Target, the OTU domain of putative ubiquitin thioesterase 232R from Invertebrate iridescent virus 6: FRMINVPLDGNCMFSVIGRAFNTSSSVIRQHTVDYLRRCKGSFDHIPANIDDPTINWNDYIDRLEEDACWGDNTALFAASLALNFQAHILQVAGGDEGSWIRFGVNETNMGRIVNMGYLDNFHYIALEPF

Starting antibody Fv, numbered sequentially along each chain: VH: QVQLQESGPGLVKPSETLSLTCTVSGFSVSNSSWHWVRQAPGKGLEWLGVIYQGVAEAYNTPFTSRLTISVDTSKNQFSLKLSSVTAADTAVYYCARKERYGFDHWGQGTLVTVSS VL: EIVLTQSPDFQSVTPKEKVTITCRASQSVKKLLHWYQQKPDQSPKLLIKHASILESGIPSRFSGSGSGTDFTLTINSLEAEDAATYYCQQDYGYLSTFGQGTKLEIK

All structures and effects described here are predictions, and none rests on a binding measurement.

The first variant combines VH N31→T, R97→H and R100→Y. In the starting baseline, VH N31 grazes target H45 and VH R97 has no steady partner, while VH R100 rests on target F43 and P53 and hydrogen-bonds to the backbone of D52, P53 and I55. Predicted affinity probably decreases. VH T31 meets target H45, and VH Y100 lies against target F43 and A48 without arginine's hydrogen bonds. Their loss may be the cost, though no swap is isolated.

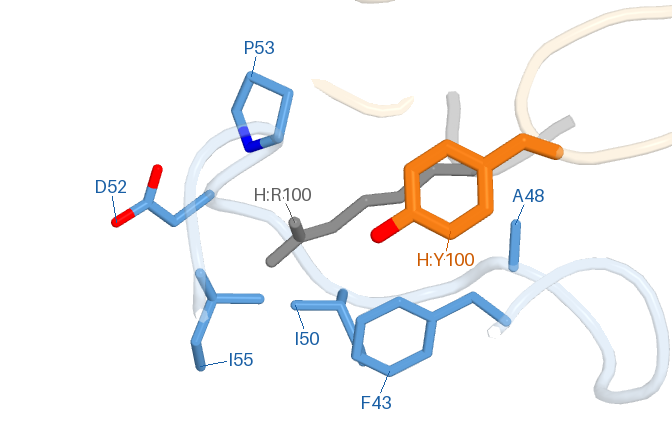
VH R100→Y near target F43, A48, D52, P53 and I55, with the old side chain gray, the new one orange and target residues blue. In every panel, a dashed line is a polar contact in that particular model; the text counts only contacts that most of the models share.

VH E99→Y replaces a glutamate close to the like charge of target D44. Predicted affinity is essentially unchanged, and the baseline stays. The tyrosine leans on D44, so any relief from repulsion appears small or offset elsewhere.

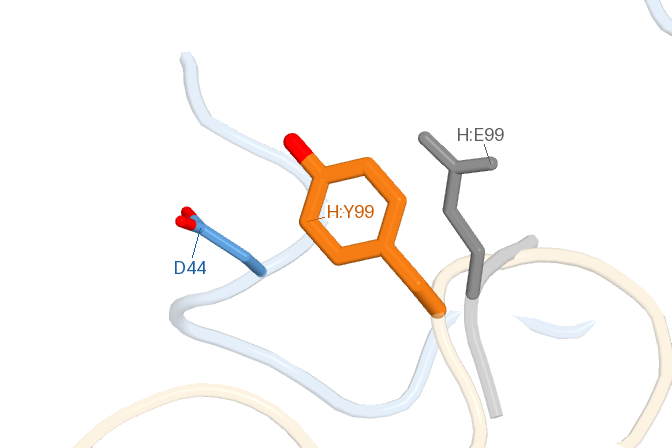
VH E99→Y beside target D44.

VH E57→T alters a CDR-H2 residue lying against target N106. Predicted affinity increases sharply, and this becomes the baseline. Threonine keeps that contact and adds a main-chain hydrogen bond to target G104, while its neighbors gain target L81, F103 and N109. Its β-branched side chain plausibly favors an extended backbone that pairs with this target loop.

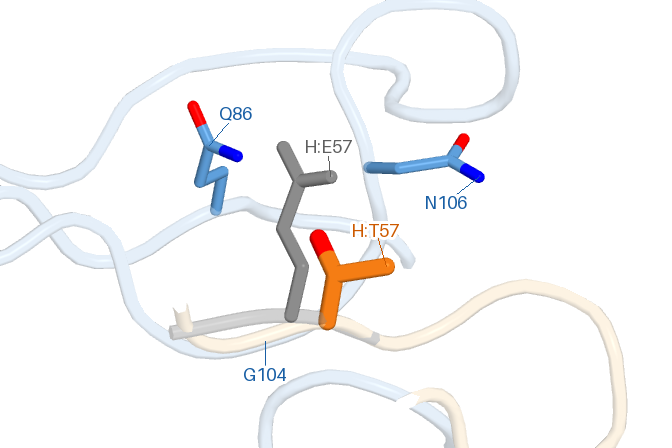
VH E57→T with target Q86, G104 and N106.

Next come VH A58→L, VH K98→R and VL L32→A. The old residues respectively touch target F103, brush P47 and A48, and contact N49 and D51. The set is computed to be unfavorable. VH L58 adds target F77 and VH R98 meets target P47, but VL A32 loses both partners and VH A56 loses target F77. The losses may outweigh the additions.

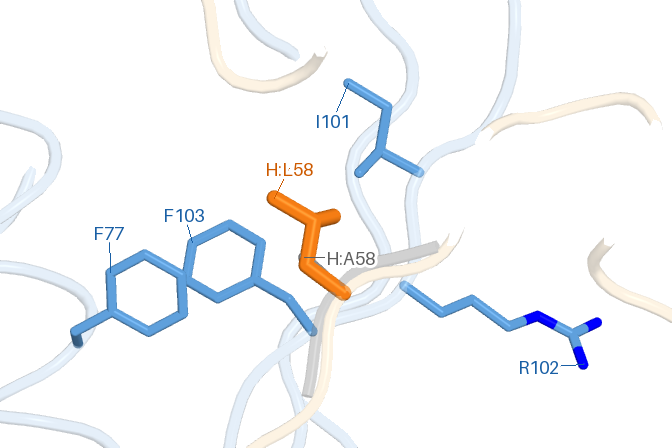
VH A58→L with target F77, I101, R102 and F103.

VH A56→Y is paired with VH Y101→N. The alanine sits against target F77, L81 and G104; the tyrosine touches target P53 and hydrogen-bonds to the I50 backbone. A large decrease in predicted affinity follows. The antibody cannot be placed reliably, so crowding at VH 56 and loss of the ring at VH 101 are only possible causes.

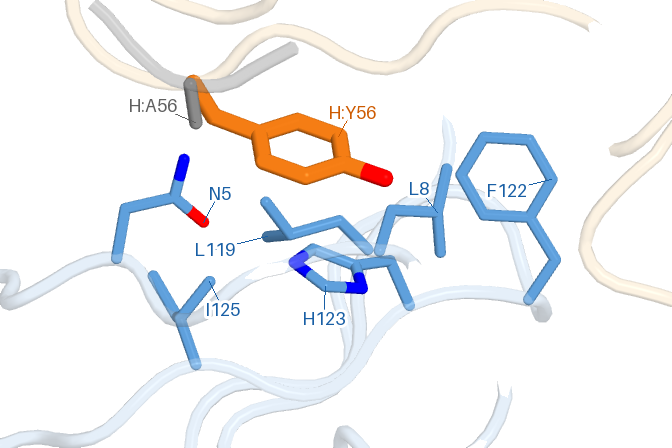
VH A56→Y, with the old binder laid onto the new pose, near target N5, L8, F122 and H123.

Another variant carries VH E99→V, VL Q27→N and VL G93→H. The glutamate skims target D44, the glutamine hydrogen-bonds to target N121, and the glycine backbone bonds to target N73. This is computed to be probably unfavorable. Valine contacts D44 and asparagine keeps the N121 bond, while histidine trades N73 for target Q91. That trade, or the loss of glycine's flexibility, may be responsible.

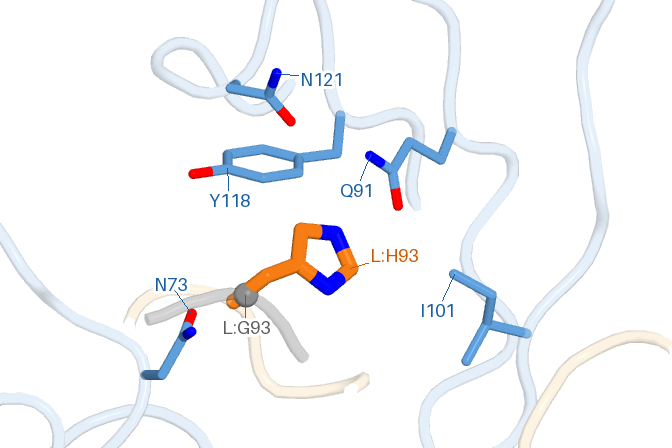
VL G93→H among target N73, Q91, I101, Y118 and N121.

VH Y52→I comes with VL L32→A and VL Y94→F. VH Y52 touches target I46, P47 and L81, and VL L32 touches target N49 and D51. VL Y94 nestles among target N73, L76, I89, I101, F103 and Y118, hydrogen-bonding to Y124. Predicted affinity decreases steeply. No dependable binding geometry emerges, so contacts cannot show which swap is responsible.

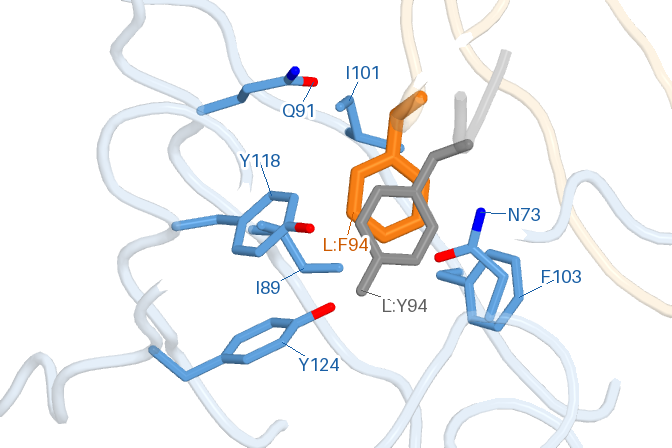
VL Y94→F among target N73, I89, F103, Y118 and Y124.

VH S32→R changes a serine whose backbone pairs with that of target D44. The swap is computed to be neutral and is not kept. Arginine forms a salt bridge with D44 and hydrogen-bonds to target H45, but packing on target I46 and P47 is lost elsewhere, perhaps cancelling the gain.

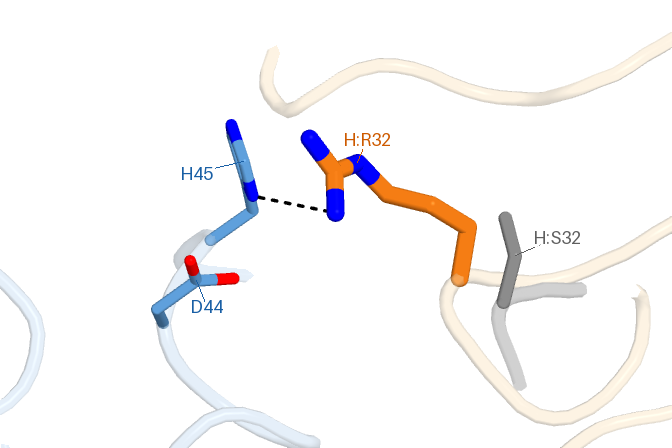
VH S32→R beside target D44 and H45.

VH S33→E, VH A56→G and VL K30→R are tried together. The serine contacts target P47, the alanine F77, L81 and G104, and the lysine D51. The computed effect is strongly unfavorable. Glutamate and arginine keep their positions' partners, but glycine only grazes target R102 and F103, the antibody shifts, and VH V55 loses its backbone pairing with target N106. A loosened CDR-H2 is a likely explanation.

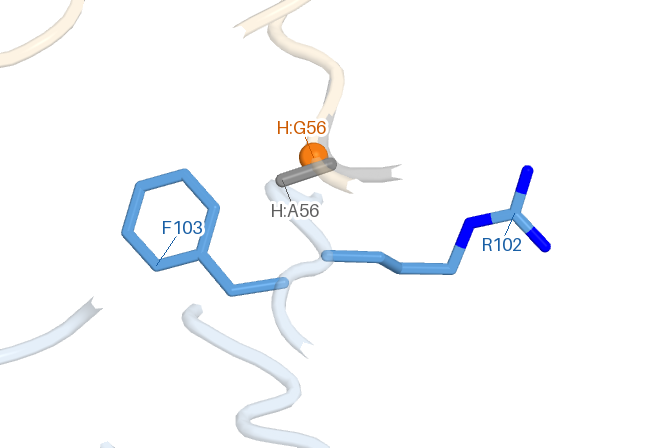
VH A56→G, with the old binder laid onto the new pose, near target R102 and F103.

VH V55→M replaces a valine that touches target N109 and bonds through its backbone to N106. Predicted affinity holds level, so valine stays. Methionine preserves these contacts and reaches target L81, suggesting that the backbone matters more here than the side chain.

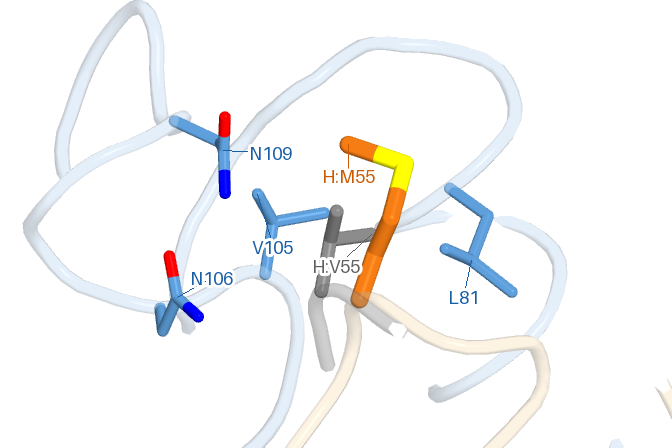
VH V55→M with target L81, V105, N106 and N109.

VH E99→Y and VL Y94→F now appear as a pair. The glutamate brushes target D44, and the tyrosine fills the pocket around target I89, F103 and Y118, bonding to Y124. The pair is computed to be favorable, and both swaps enter the baseline. VH Y99 rests on target H45, while VL F94 stays in the pocket without the hydrogen bond. This largely nonpolar site may prefer a plain ring. VH E99→Y alone is neutral, but on an earlier baseline, so the credit remains uncertain.

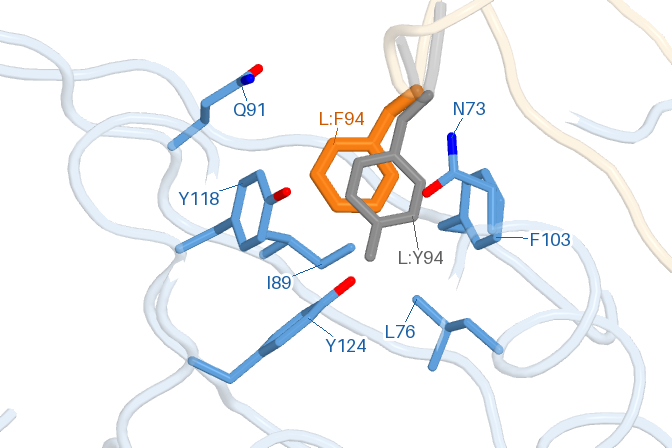
VL Y94→F among target N73, I89, Q91, F103, Y118 and Y124.

The next swaps are VH Y59→G, VH R100→W and VL F94→M. The tyrosine skims target R102, the arginine touches target P53 and bonds to the D52 and I55 backbone, and the phenylalanine occupies the pocket. Predicted affinity decreases greatly. The antibody repositions, with glycine pairing with the R102 backbone and tryptophan lying on target D44, H45 and P47. Methionine retains only target I89, F103 and Y118, so poorer pocket filling may contribute.

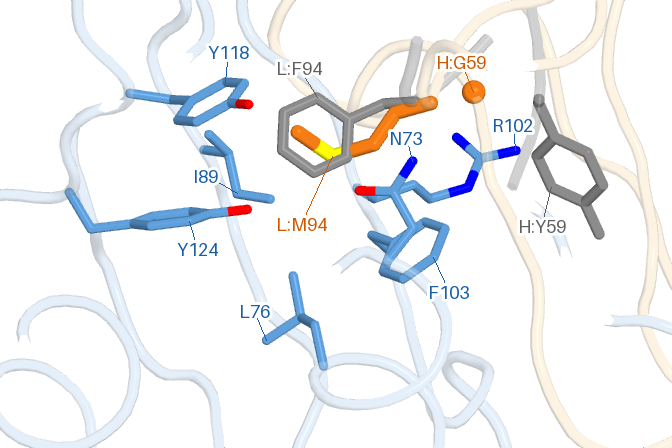
VL F94→M and VH Y59→G with target I89, R102, F103 and Y118.

VL L32→V shortens a side chain resting on target N49. On its own, it is computed to be unfavorable. Valine still touches N49, so the local contact does not explain the result. More distant losses, including VH Q53 against target L81, may play a part.

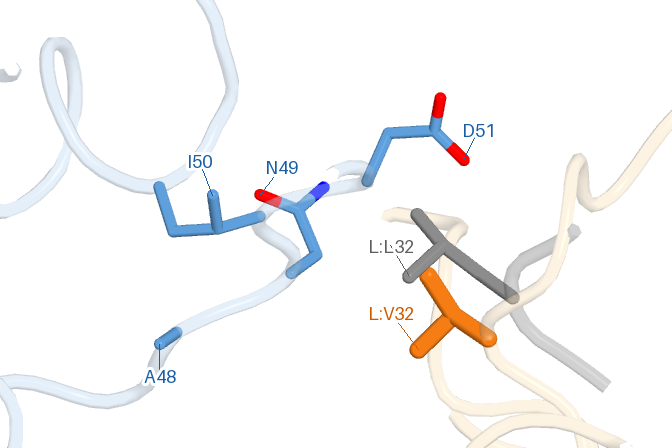
VL L32→V beside target A48, N49, I50 and D51.

VL L32→V is then combined with VH Y52→D and VH Q53→L. In the baseline, the leucine touches target N49, the tyrosine I46, P47, F77 and L81, and the glutamine L81. Predicted affinity increases, and all three are carried forward. VH D52 hydrogen-bonds to target H45 and touches F77, VH L53 lies against target F43, H45 and F77, and VL V32 moves to target I50. Since the valine alone is unfavorable, the VH pair probably drives the gain, perhaps by giving the histidine a polar partner and the phenylalanines a nonpolar one.

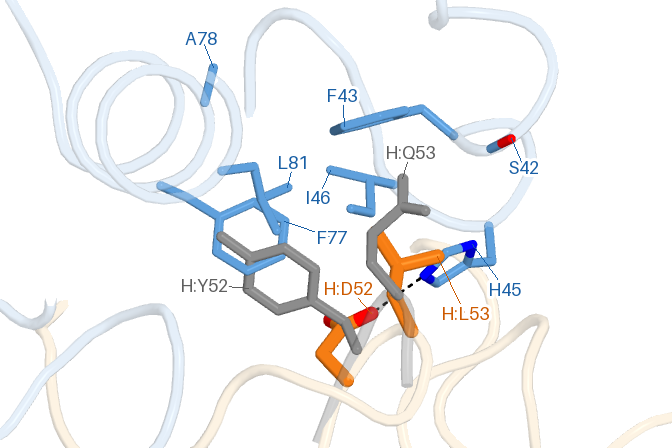
VH Q53→L and Y52→D with target F43, H45, F77 and L81.

VH V55→Q, A56→V and Y101→F follow. The valine contacts target N106 and N109, and the alanine F77 and G104. The tyrosine covers target P47, I50 and P53 and bonds to the N49 and I50 backbone. With little change in predicted affinity, the baseline stands. Both CDR-H2 replacements gain target L81, while phenylalanine keeps the packing but loses the hydrogen bonds. These effects may be small or may balance.

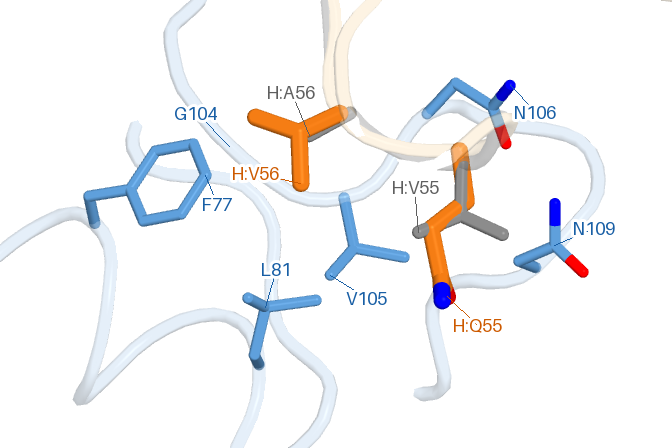
VH V55→Q and A56→V with target F77, L81, G104, N106 and N109.

VH V55→Q also joins VH L53→N and VH R100→K. The valine contacts target N106 and N109, and the leucine F43, H45 and F77. The arginine now bonds to the backbone of target D44 and H45 and touches P47. This variant is computed to be highly unfavorable. Its placement is too uncertain to assign contacts, but the glutamine is tolerated in the preceding variant, which casts suspicion on the other two swaps.

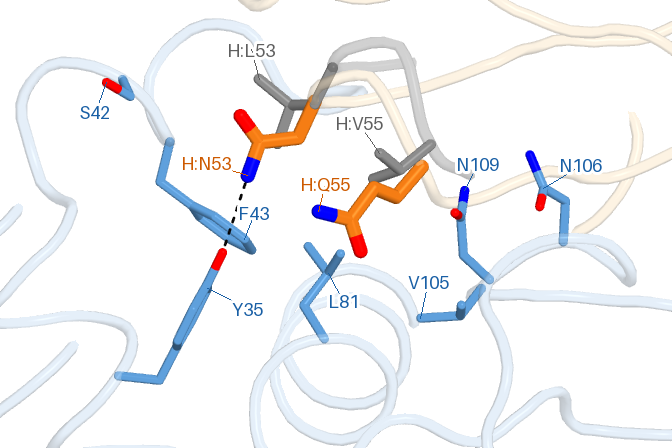
VH V55→Q and L53→N with target F43, L81, N106 and N109.

The best design carries VH Y52→D, Q53→L, E57→T and E99→Y with VL L32→V and Y94→F. Its interface is confidently modelled, and its predicted affinity is far above that of the start.

Its sequence: VH: QVQLQESGPGLVKPSETLSLTCTVSGFSVSNSSWHWVRQAPGKGLEWLGVIDLGVATAYNTPFTSRLTISVDTSKNQFSLKLSSVTAADTAVYYCARKYRYGFDHWGQGTLVTVSS VL: EIVLTQSPDFQSVTPKEKVTITCRASQSVKKVLHWYQQKPDQSPKLLIKHASILESGIPSRFSGSGSGTDFTLTINSLEAEDAATYYCQQDYGFLSTFGQGTKLEIK

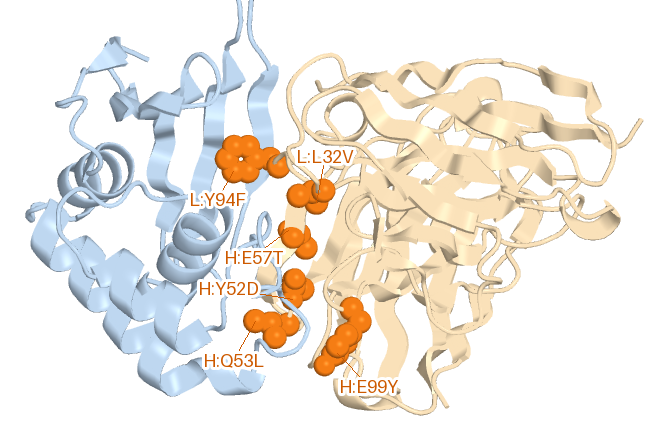
The final complex, with the target pale blue, the binder pale orange and side chains that differ from the start as orange spheres.

The predictions favor a CDR-H2 that pairs its backbone with target G104 and N106. Threonine at VH 57 is the clearest single gain. VH 55 accepts several side chains, and VH 56 suits alanine or valine. Around target F43, H45 and F77, the preferred combination is aspartate at VH 52 with leucine at VH 53. An aromatic ring at VL 94 fills the pocket of target I89, I101, F103 and Y118, and another at VH 101 covers target P47, I50 and P53. Arginine at VH 100 supplies hydrogen bonds to the target backbone, with VH Y99 alongside on target D44 and H45.

The predictions argue against glycine or tyrosine at VH 56, alanine at VL 32, replacing VH R100, and removing the ring at VL 94 or VH 101, although each warning comes from combined swaps. Improving the charge match with target D44 brings no computed gain by itself.